# Side-chain swaps in a minibinder against zebrafish NUDT18

The target was the 8-oxo-dGDP phosphatase NUDT18 from Danio rerio.

Target sequence: MDSQSSILEENLEKILRGEGLEFDSVAEQVDPVTLRKNVCYIVGAVIFNSKEEVLMVQEAKRECYGRWYLPAGRMEECESILEALQREVREEAGIDCQPITLLLVQEQGPRWVRFIFLAEETGGSLKTTAEADDESLQAHWWDRKSPLPLRAHDILSLIDAGLKYRRNPWFPVTQPVDFPCHVVCQRLFLTFISSRADADDRLWLLMSNNNTSHHPRLPIVVSFRTYISKAVSKLIEDCMPSSYISVHIRGILGVQHNGRIPGKTDGICFNTLVLLENTEEGAEIGSPPSLETDCYRWQEVTNQGLKAKIIERIKDGSVLPFQSL

Starting binder: SEKVLITIIVEGSPEEIREFLKRVSEIAKALPLWVTVIREGNRVHIVILGDPEEVKKLAEEILRIARELGLKVEVEIEVEK

A model of the two together, with the target as the first chain:
């Protein structure tokens, strides 16, 4: 086993565990994003008590005054995603919390990304009407049955996802990791699975060819103005034959962000699991598409344990959901 | 020559999306266009790149199919240099 293959396998295992990797600079000159200028990140919390009641806050904002919602708010400068979550829950509900896992990442491009967490109460006390301020009027545990005037009904599916995850997790605990990034981007786990009736499946990953690097790298695609998930099409256009190409974004393996230096580290890297779909009916065996550039190559994953883990994640959908809105 | 990029975004039930994609693939494979389908659960981005007249024709057909199936639809247009 050569040292480059061992390094690649170690890096793939790290990403599969949600640990992340140091972010390599992109080849193009790309200006860093800046929080509150061209990116906006929102955190929201699903927190249950021992009765499976959900933590709710009563909105103080004029537009939705008196209506109820999950604890949620915008990230501020110099915060990590987890710090923002804990701050928002404390400010709006009076509750200290410990994040358990991301439940969902939603996006309308870099200008709007929402991180929804399952978290648990660790201290504090519910904000009362005597403590009302511009952040919120009060907080309560909601039994999810009694009538409650909601600000919006989008949170009902989020609460349900939190309950289901608590009872039977369907993807590994996934939390943001502390790595700096200057752009909003995806590191692509772009996969192709070929099948034969008389043999095990074969798995291929798209890798960057970078002879100045000391090890193989997963491709990175940068998002500027439109849906983050859409940026995969740019990579496909750059390296695959013009034709009909179909991909399935399975979800997120990890989230990297640090936020420590405003205007320099305000970006986010999503490690995304993507399946290149087989579009021919009845085909038992396929090869990945030919590549029209030497900037990339298909790398077969021959380590049987690693292959099995990746294929399981793809087929079961055992990944953090990623939703364009 | 000038190229156009159109993204058609549709959302619906799993069965509606499956039928939609089946129909789109049948008409898109017959055309000399770049067509990338990006699936994300029940939300799909159809990214079409090519000559403006050809892109317009395919986009109109895709929109017709989406409306027949009752899908939620959003469209984005960009001009490539």
């Amino acid at each position: 086993m050569d040292s480059q293959s061992s390094i690649l396998e170690e890096n793939l295992e790290k990403i599969l565990r949600g640990e992340g990797l140091e972010f390599d600079s992109v080849a193009e000159q790309v200006d860093p994003v800046t929080l509150r200028k061209n990116v906006c990140y929102i955190v929201g919390a699903v927190i249950f008590n021992s009765k499976e009641e959900v933590l709710m806050v009563q909105e103080a904002k004029r537009e939705c005054y008196g209506r109820w919602y999950l604890p949620a708010g915008r990230m501020e400068e110099c915060e990590s995603i987890l710090e923002a979550l804990q701050r928002e829950v404390r400010e709006e509900a009076g509750i200290d919390c410990q994040p358990i896992t991301l439940l969902l990442v939603q996006e309308q491009g870099p200008r709007w990304v929402r991180f929804i967490f399952l978290a648990e109460e660790t201290g504090g006390s519910l904000k009362t009407t005597a403590e009302a301020d511009d952040e919120s009027l009060q907080a309560h545990w909601w039994d999810r049955k009694s009538p409650l005037p909601l600000r919006a009904h989008d949170i009902l599916s989020l609460i349900d996802a939190g309950l289901k995850y608590r009872r039977n997790p369907w993807f590994p605990v996934t939390q943001p990791v502390d790595f700096p990034c200057h752009v909003v981007c995806q590191r692509l786990f772009l996969t192709f699975i070929s099948s034969r009736a008389d043999a095990d499946d074969r798995l291929w990953l798209l890798m960057s060819n970078n002879n100045t690097s000391h090890h193989p790298r997963l491709p990175i695609v940068v998002s500027f103005r439109t849906y983050i998930s859409k940026a995969v099409s740019k990579l496909i256009e750059d390296c695959m034959p013009s034709s009909y190409i179909s991909v399935h974004i399975r979800g997120i393996l990890g989230v990297q962000h640090n936020g420590r230096i405003p205007g320099k580290t305000d970006g986010i890297c999503f490690n995304t699991l993507v399946l290149l779909e087989n579009t021919e009916e009845g085909a038992e065996i396929g090869s990945p598409p030919s590549l029209e550039t030497d900037c990339y190559r298909w790398q077969e994953v021959t380590n049987q344990g690693l292959k099995a883990k990746i294929i399981e994640r793809i087929k079961d959908g055992s990944v953090l959901p990623f939703q364009s809105l | 020559s000038e190229k156009v990029l159109i993204t058609i975004i549709v959302e619906g039930s799993p069965e509606e999306i499956r039928e939609f994609l089946k129909r789109v693939s049948e008409i898109a494979k017959a055309l000399p266009l770049w067509v990338t389908v990006i699936r994300e659960g029940n939300r799909v981005h159809i990214v079409i790149l090519g000559d403006p007249e050809e892109v317009k024709k395919l986009a109109e057909e895709i929109l017709r199919i989406a409306r027949e199936l009752g899908l939620k639809v959003e469209v984005e247009i960009e001009v490539e240099k």

All structures and binding outcomes here were computed, and none was measured in an experiment.

## Variant 1: A30->G + V35->Y

Pairing A30->G in a binder loop with V35->Y on strand 2 sharply decreased predicted affinity relative to the start. Binder V35 had made backbone hydrogen bonds to target S243 and I245, with its side chain against target Y244, whereas position 30 had no lasting contact. The variant could not be placed reliably on the target. A tyrosine may have been too bulky where the two chains paired their strands, though neither swap was tested alone. The start remained the incumbent.

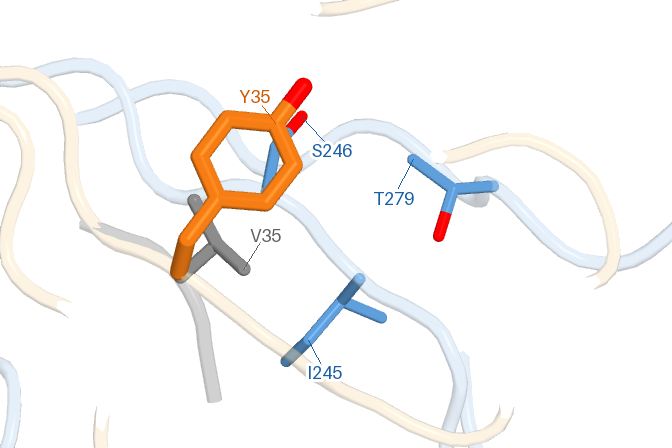
V35->Y with target I245, S246 and T279, showing the old side chain in gray, the new one in orange and target residues in blue. The close-ups each come from a single predicted structure, whose polar contacts are dashed; the text counts only contacts that most of the models share.

## Variant 2: W34->Y

The single swap W34->Y on strand 2 was predicted to be very damaging. The binder's tryptophan had rested against target E237, P241 and S242, at the end of a helix and in the loop beyond it. With tyrosine there, no convincing binding mode emerged. Aromatic character alone was apparently insufficient, perhaps because this patch needed the broader face of an indole. W34 stayed.

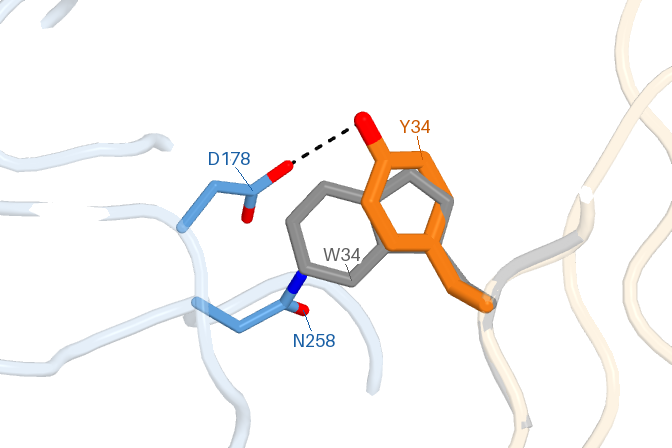
W34->Y, shown with target D178 and N258.

## Variant 3: S25->W + A30->R

Combining S25->W in helix 1 with A30->R in the loop gave a design far inferior by the score. The small binder S25 had touched target Y244, as had binder A28, K29, V35 and V37. The variant's position on the target was uncertain. Tryptophan could have overcrowded that cluster, but the arginine could also have been responsible, and both swaps were dropped.

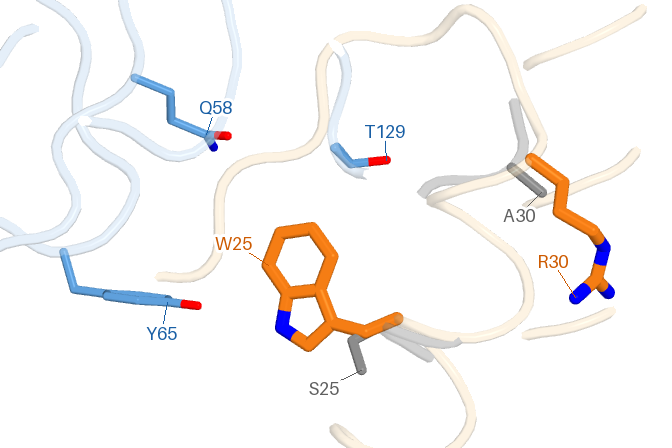
S25->W + A30->R, shown with target Q58, Y65 and T129.

## Variant 4: A30->G + H45->Y

With A30->G in the loop and H45->Y on strand 3, predicted affinity increased greatly. Binder H45 had lain against target Y227. The tyrosine preserved that contact and added a hydrogen bond to target S324, plausibly because its hydroxyl reached farther than the histidine's ring nitrogens. Position 30 made no persistent contact as either alanine or glycine. The contacts therefore pointed to Y45, although an effect of glycine on the loop could not be excluded. This variant became the incumbent, carrying both swaps forward.

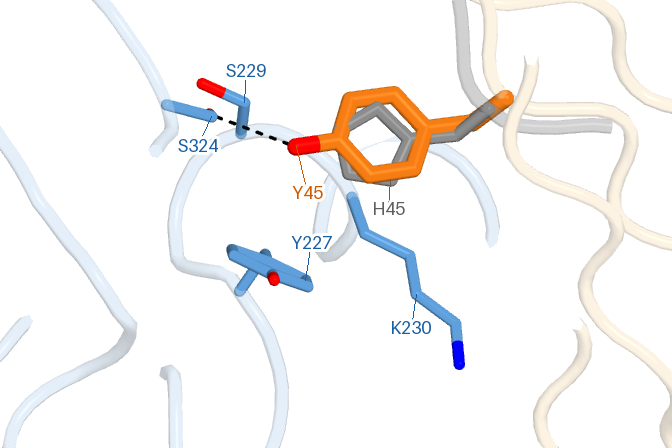
H45->Y among target Y227, S229, K230 and S324.

## Variant 5: R43->V

R43->V, on strand 3, was expected to reduce affinity substantially. The binder's arginine had hydrogen-bonded to target Y227 and the backbone of L325 while lying along S324 and L325 at the end of the target chain. Valine, short and unable to form side-chain hydrogen bonds, kept none of this. Elsewhere, binder I9 lost target Y227, and gains such as a salt bridge from binder K3 to target E237 evidently did not compensate. The incumbent kept R43.

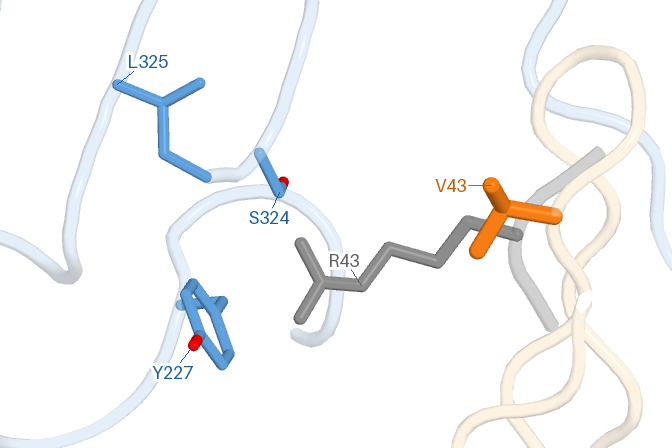
R43->V with target Y227, S324 and L325.

## Variant 6: V35->T

Predicted affinity decreased steeply with V35->T on strand 2. Binder V35 had paired with the target backbone and leaned on target Y244, but the threonine variant gave no dependable arrangement of the complex. Threonine has nearly the shape of valine, with a hydroxyl replacing one methyl, so bulk was an unlikely cause. Together with the earlier tyrosine, this suggested a position suited to something both compact and nonpolar. Valine was retained.

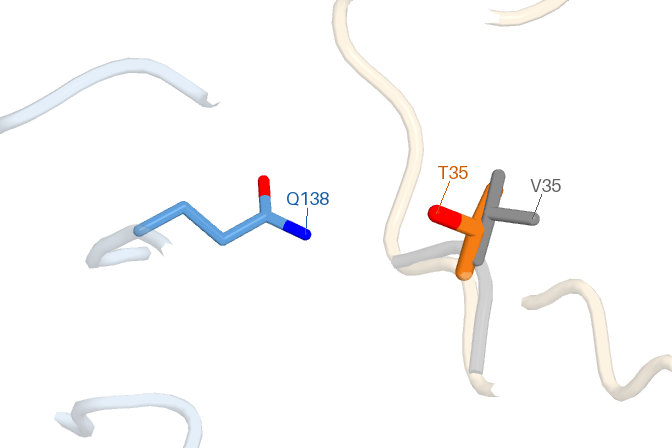
V35->T, shown with target Q138.

## Variant 7: G30->A + Y45->A

The loop reversion G30->A, together with Y45->A on strand 3, was predicted to be very harmful. Alanine at binder position 45 removed both the ring that had met target Y227 and the hydroxyl that had bonded to target S324, and the binder was no longer placed with confidence. Since G30 had no regular partner on the target, losing the tyrosine was the likelier cause. The incumbent was unchanged.

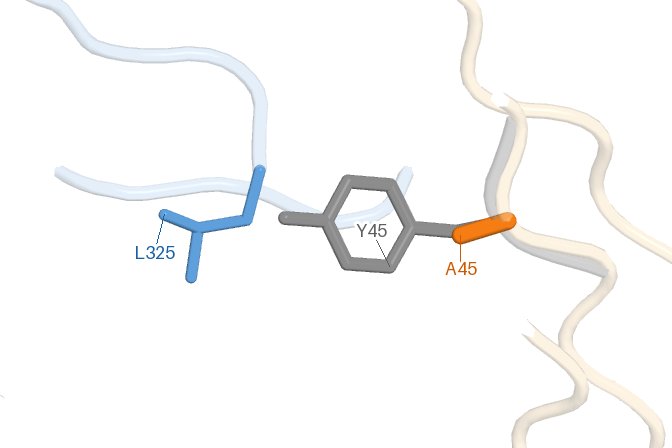
Y45->A, shown with target L325.

## Variant 8: L5->R

On strand 1, L5->R was expected to enhance affinity. The binder's leucine had only grazed target K230 and E237, whereas arginine formed a salt bridge with E237. It also came near the positive charge of target K234, but the favorable pairing seemed to outweigh that repulsion. A long, charged side chain thus appeared to suit this polar helix surface better than a hydrocarbon, and R5 entered the incumbent.

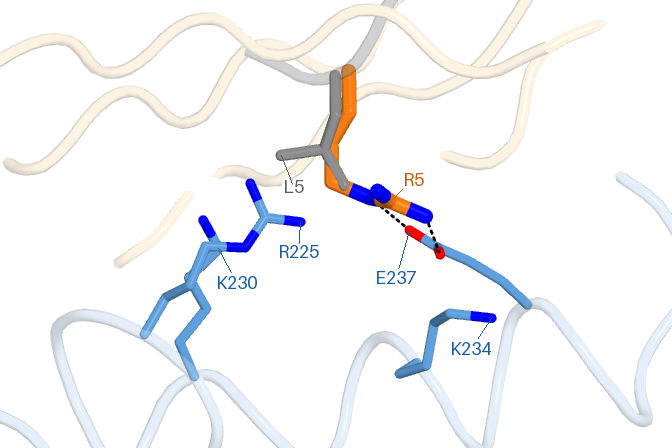
L5->R with target R225, K230, K234 and E237.

## Variant 9: T36->E + V47->H

The variant carrying T36->E on strand 2 and V47->H on strand 3 was markedly inferior by the score. Both original binder residues had faced the target helix, T36 touching S233 and V47 touching K230 and S233. No trustworthy placement was found for the variant. Two small, beta-branched residues that favor strands had given way to larger polar ones, which may not have fitted between sheet and helix. Their effects could not be separated, and neither was kept.

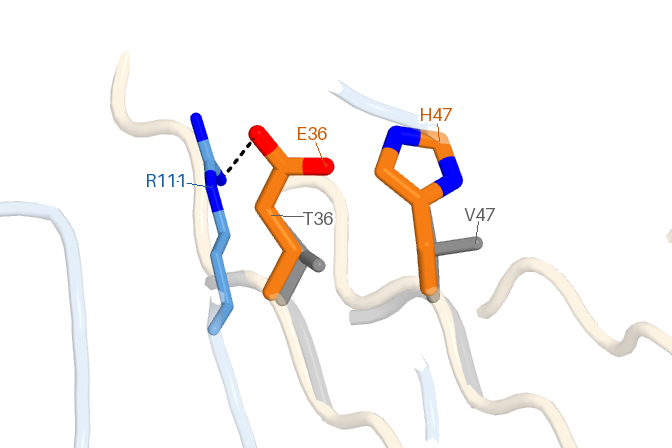
T36->E + V47->H, shown with target R111.

## Variant 10: Y45->S

By itself, Y45->S on strand 3 was predicted to be severely damaging. In the incumbent, binder Y45 touched target Y227, S229 and K230 and hydrogen-bonded to S324. Serine held no stable contact, and the binder shifted: its T7 and I9 lost target K230 and Y227, respectively, while its G30 and P32 found new contacts around target T279 and Y244. This single swap showed that Y45 mattered in the model, presumably because the ring both filled space and carried the hydroxyl within reach of its partner. Y45 stayed.

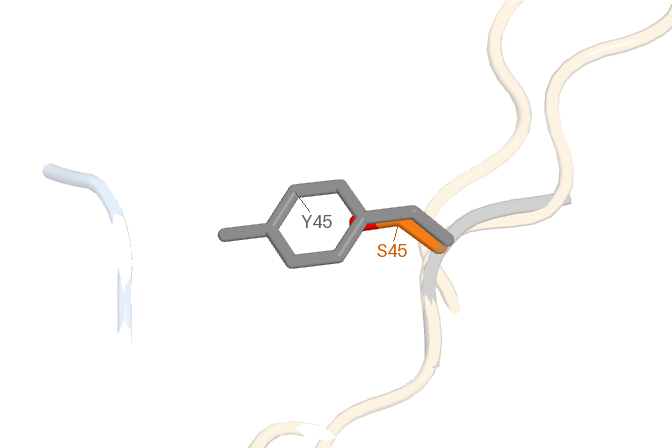
Close-up of Y45->S on the binder.

## Variant 11: T36->V + L49->K

T36->V on strand 2 plus L49->K on strand 3 was predicted to be slightly helpful. Binder position 36 exchanged its contact with target S233 for one with I236, a natural partner for valine. Binder L49 had rested against target E237, and lysine turned that contact into a salt bridge, joining binder R5 at the same carboxylate. Nearby, binder W34 gained target S233 and I236, while binder L33 lost a backbone hydrogen bond to target S243. The small net gain could not be assigned to either swap, and both passed into the new incumbent.

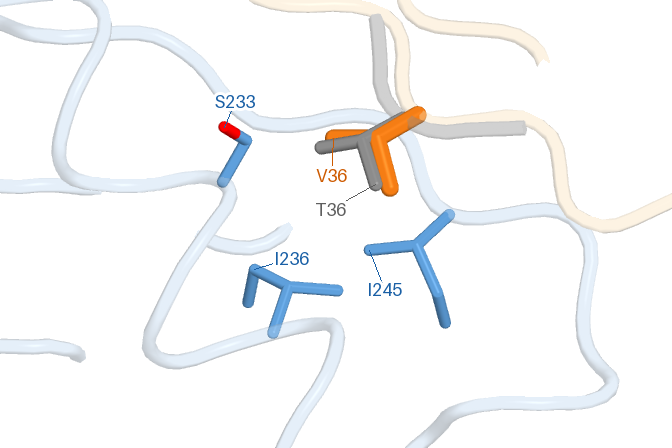
T36->V with target S233, I236 and I245.

## Variant 12: R5->H + E40->L

Together, R5->H on strand 1 and E40->L on strand 2 were predicted to be tolerated, leaving affinity about level. Histidine gave up the salt bridge to target E237 and merely brushed K230. Binder E40 had hydrogen-bonded to target S229 and S324, but sat near the negative charge of target E107. Leucine shed both the bonds and the repulsion, and nestled against target I249, F322 and Q323. A gain at one site may have offset a loss at the other, or both effects may have been small. The incumbent stood.

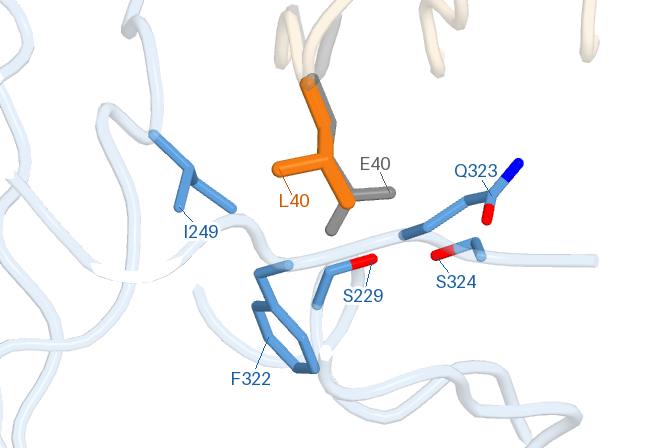
E40->L among target S229, I249, F322, Q323 and S324.

## Variant 13: I38->L + E40->H

Two strand 2 swaps, I38->L + E40->H, decreased predicted affinity. Binder L38 still touched target K230, V247 and I249, but traded S233 for V232. Binder H40 preserved hydrogen bonds to target S229 and S324, added one to the F322 backbone and removed the repulsion with E107. These local contacts did not readily explain the decline. One possible cause lay farther along the strand, where binder W34 lost target S233, I236 and E237. Neither swap was carried forward.

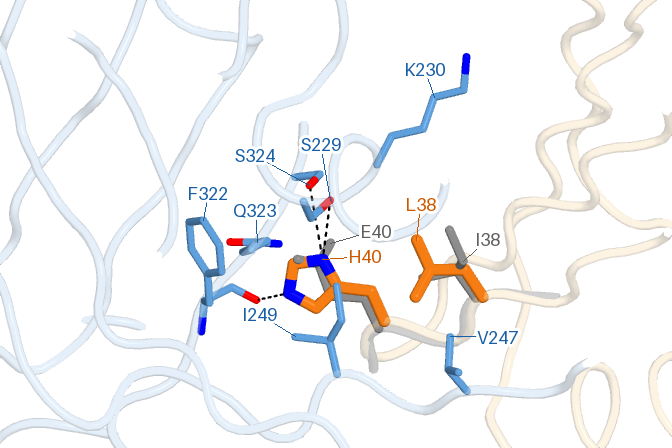
I38->L + E40->H with target S229, K230, V247, I249, F322, Q323 and S324.

## Variant 14: S25->I

S25->I in helix 1 was predicted to be harmless, with no clear advantage. In the incumbent, binder S25 only skimmed target Y244. Isoleucine made fuller contact with that ring, but binder K29 left it and formed a salt bridge with target E281. One contact with Y244 seemed simply to have replaced another, and the incumbent kept its serine.

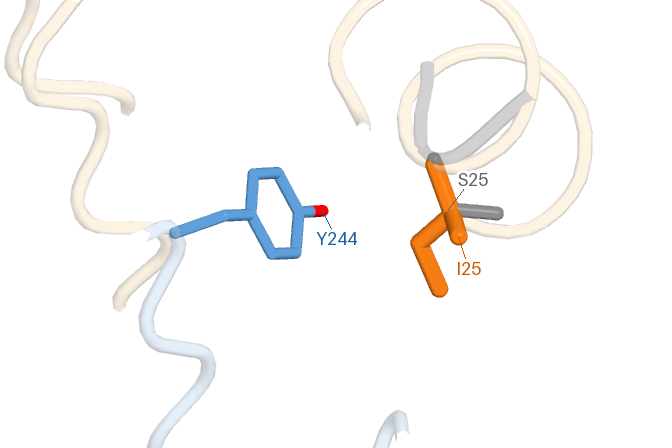
S25->I with target Y244.

## The final design and what the target favored

The best design was variant 11, which carried L5->R + A30->G + T36->V + H45->Y + L49->K. It was far superior to the start by the score, and its interface was predicted with confidence.

Final binder: SEKVRITIIVEGSPEEIREFLKRVSEIAKGLPLWVVVIREGNRVYIVIKGDPEEVKKLAEEILRIARELGLKVEVEIEVEK

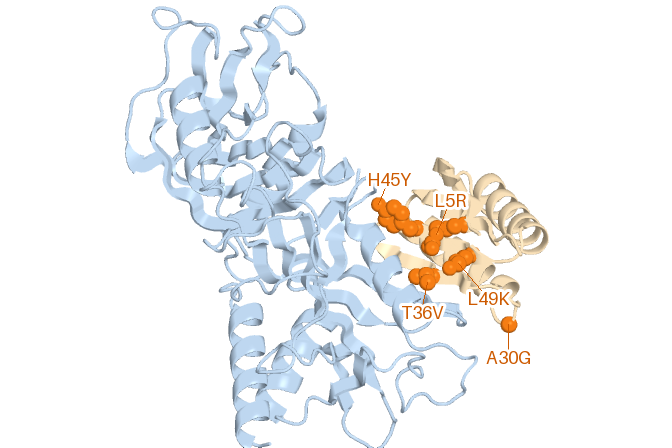
The whole final complex, with the target in pale blue, the binder in pale orange and side chains that differ from the start as orange spheres.

The predictions favored a binder whose strand 2 paired with the target, the backbones of binder V35, V37 and R39 bonding to target I245, V247 and I249. Along that strand they preferred a broad tryptophan at 34 and a compact, nonpolar valine at 35. Beta-branched residues at binder 36, 38 and 47 also appeared suitable, although those positions changed only in double swaps.

On strand 3, the models favored tyrosine at 45, spanning target Y227 and S324, and a long hydrogen-bond donor, arginine, at 43 to reach the end of the target chain. Positive side chains facing target E237 were predicted to be advantageous, more clearly at binder position 5 than at 49. Binder position 25 accepted isoleucine, and 40 accepted leucine in a double swap, without a net gain.

The predictions argued against shrinking binder W34, R43 or Y45 and against adding polarity at 35. More tentatively, they disfavored large aromatics at binder 25 or 35 beside target Y244, and larger polar residues at binder 36 and 47 against the target helix.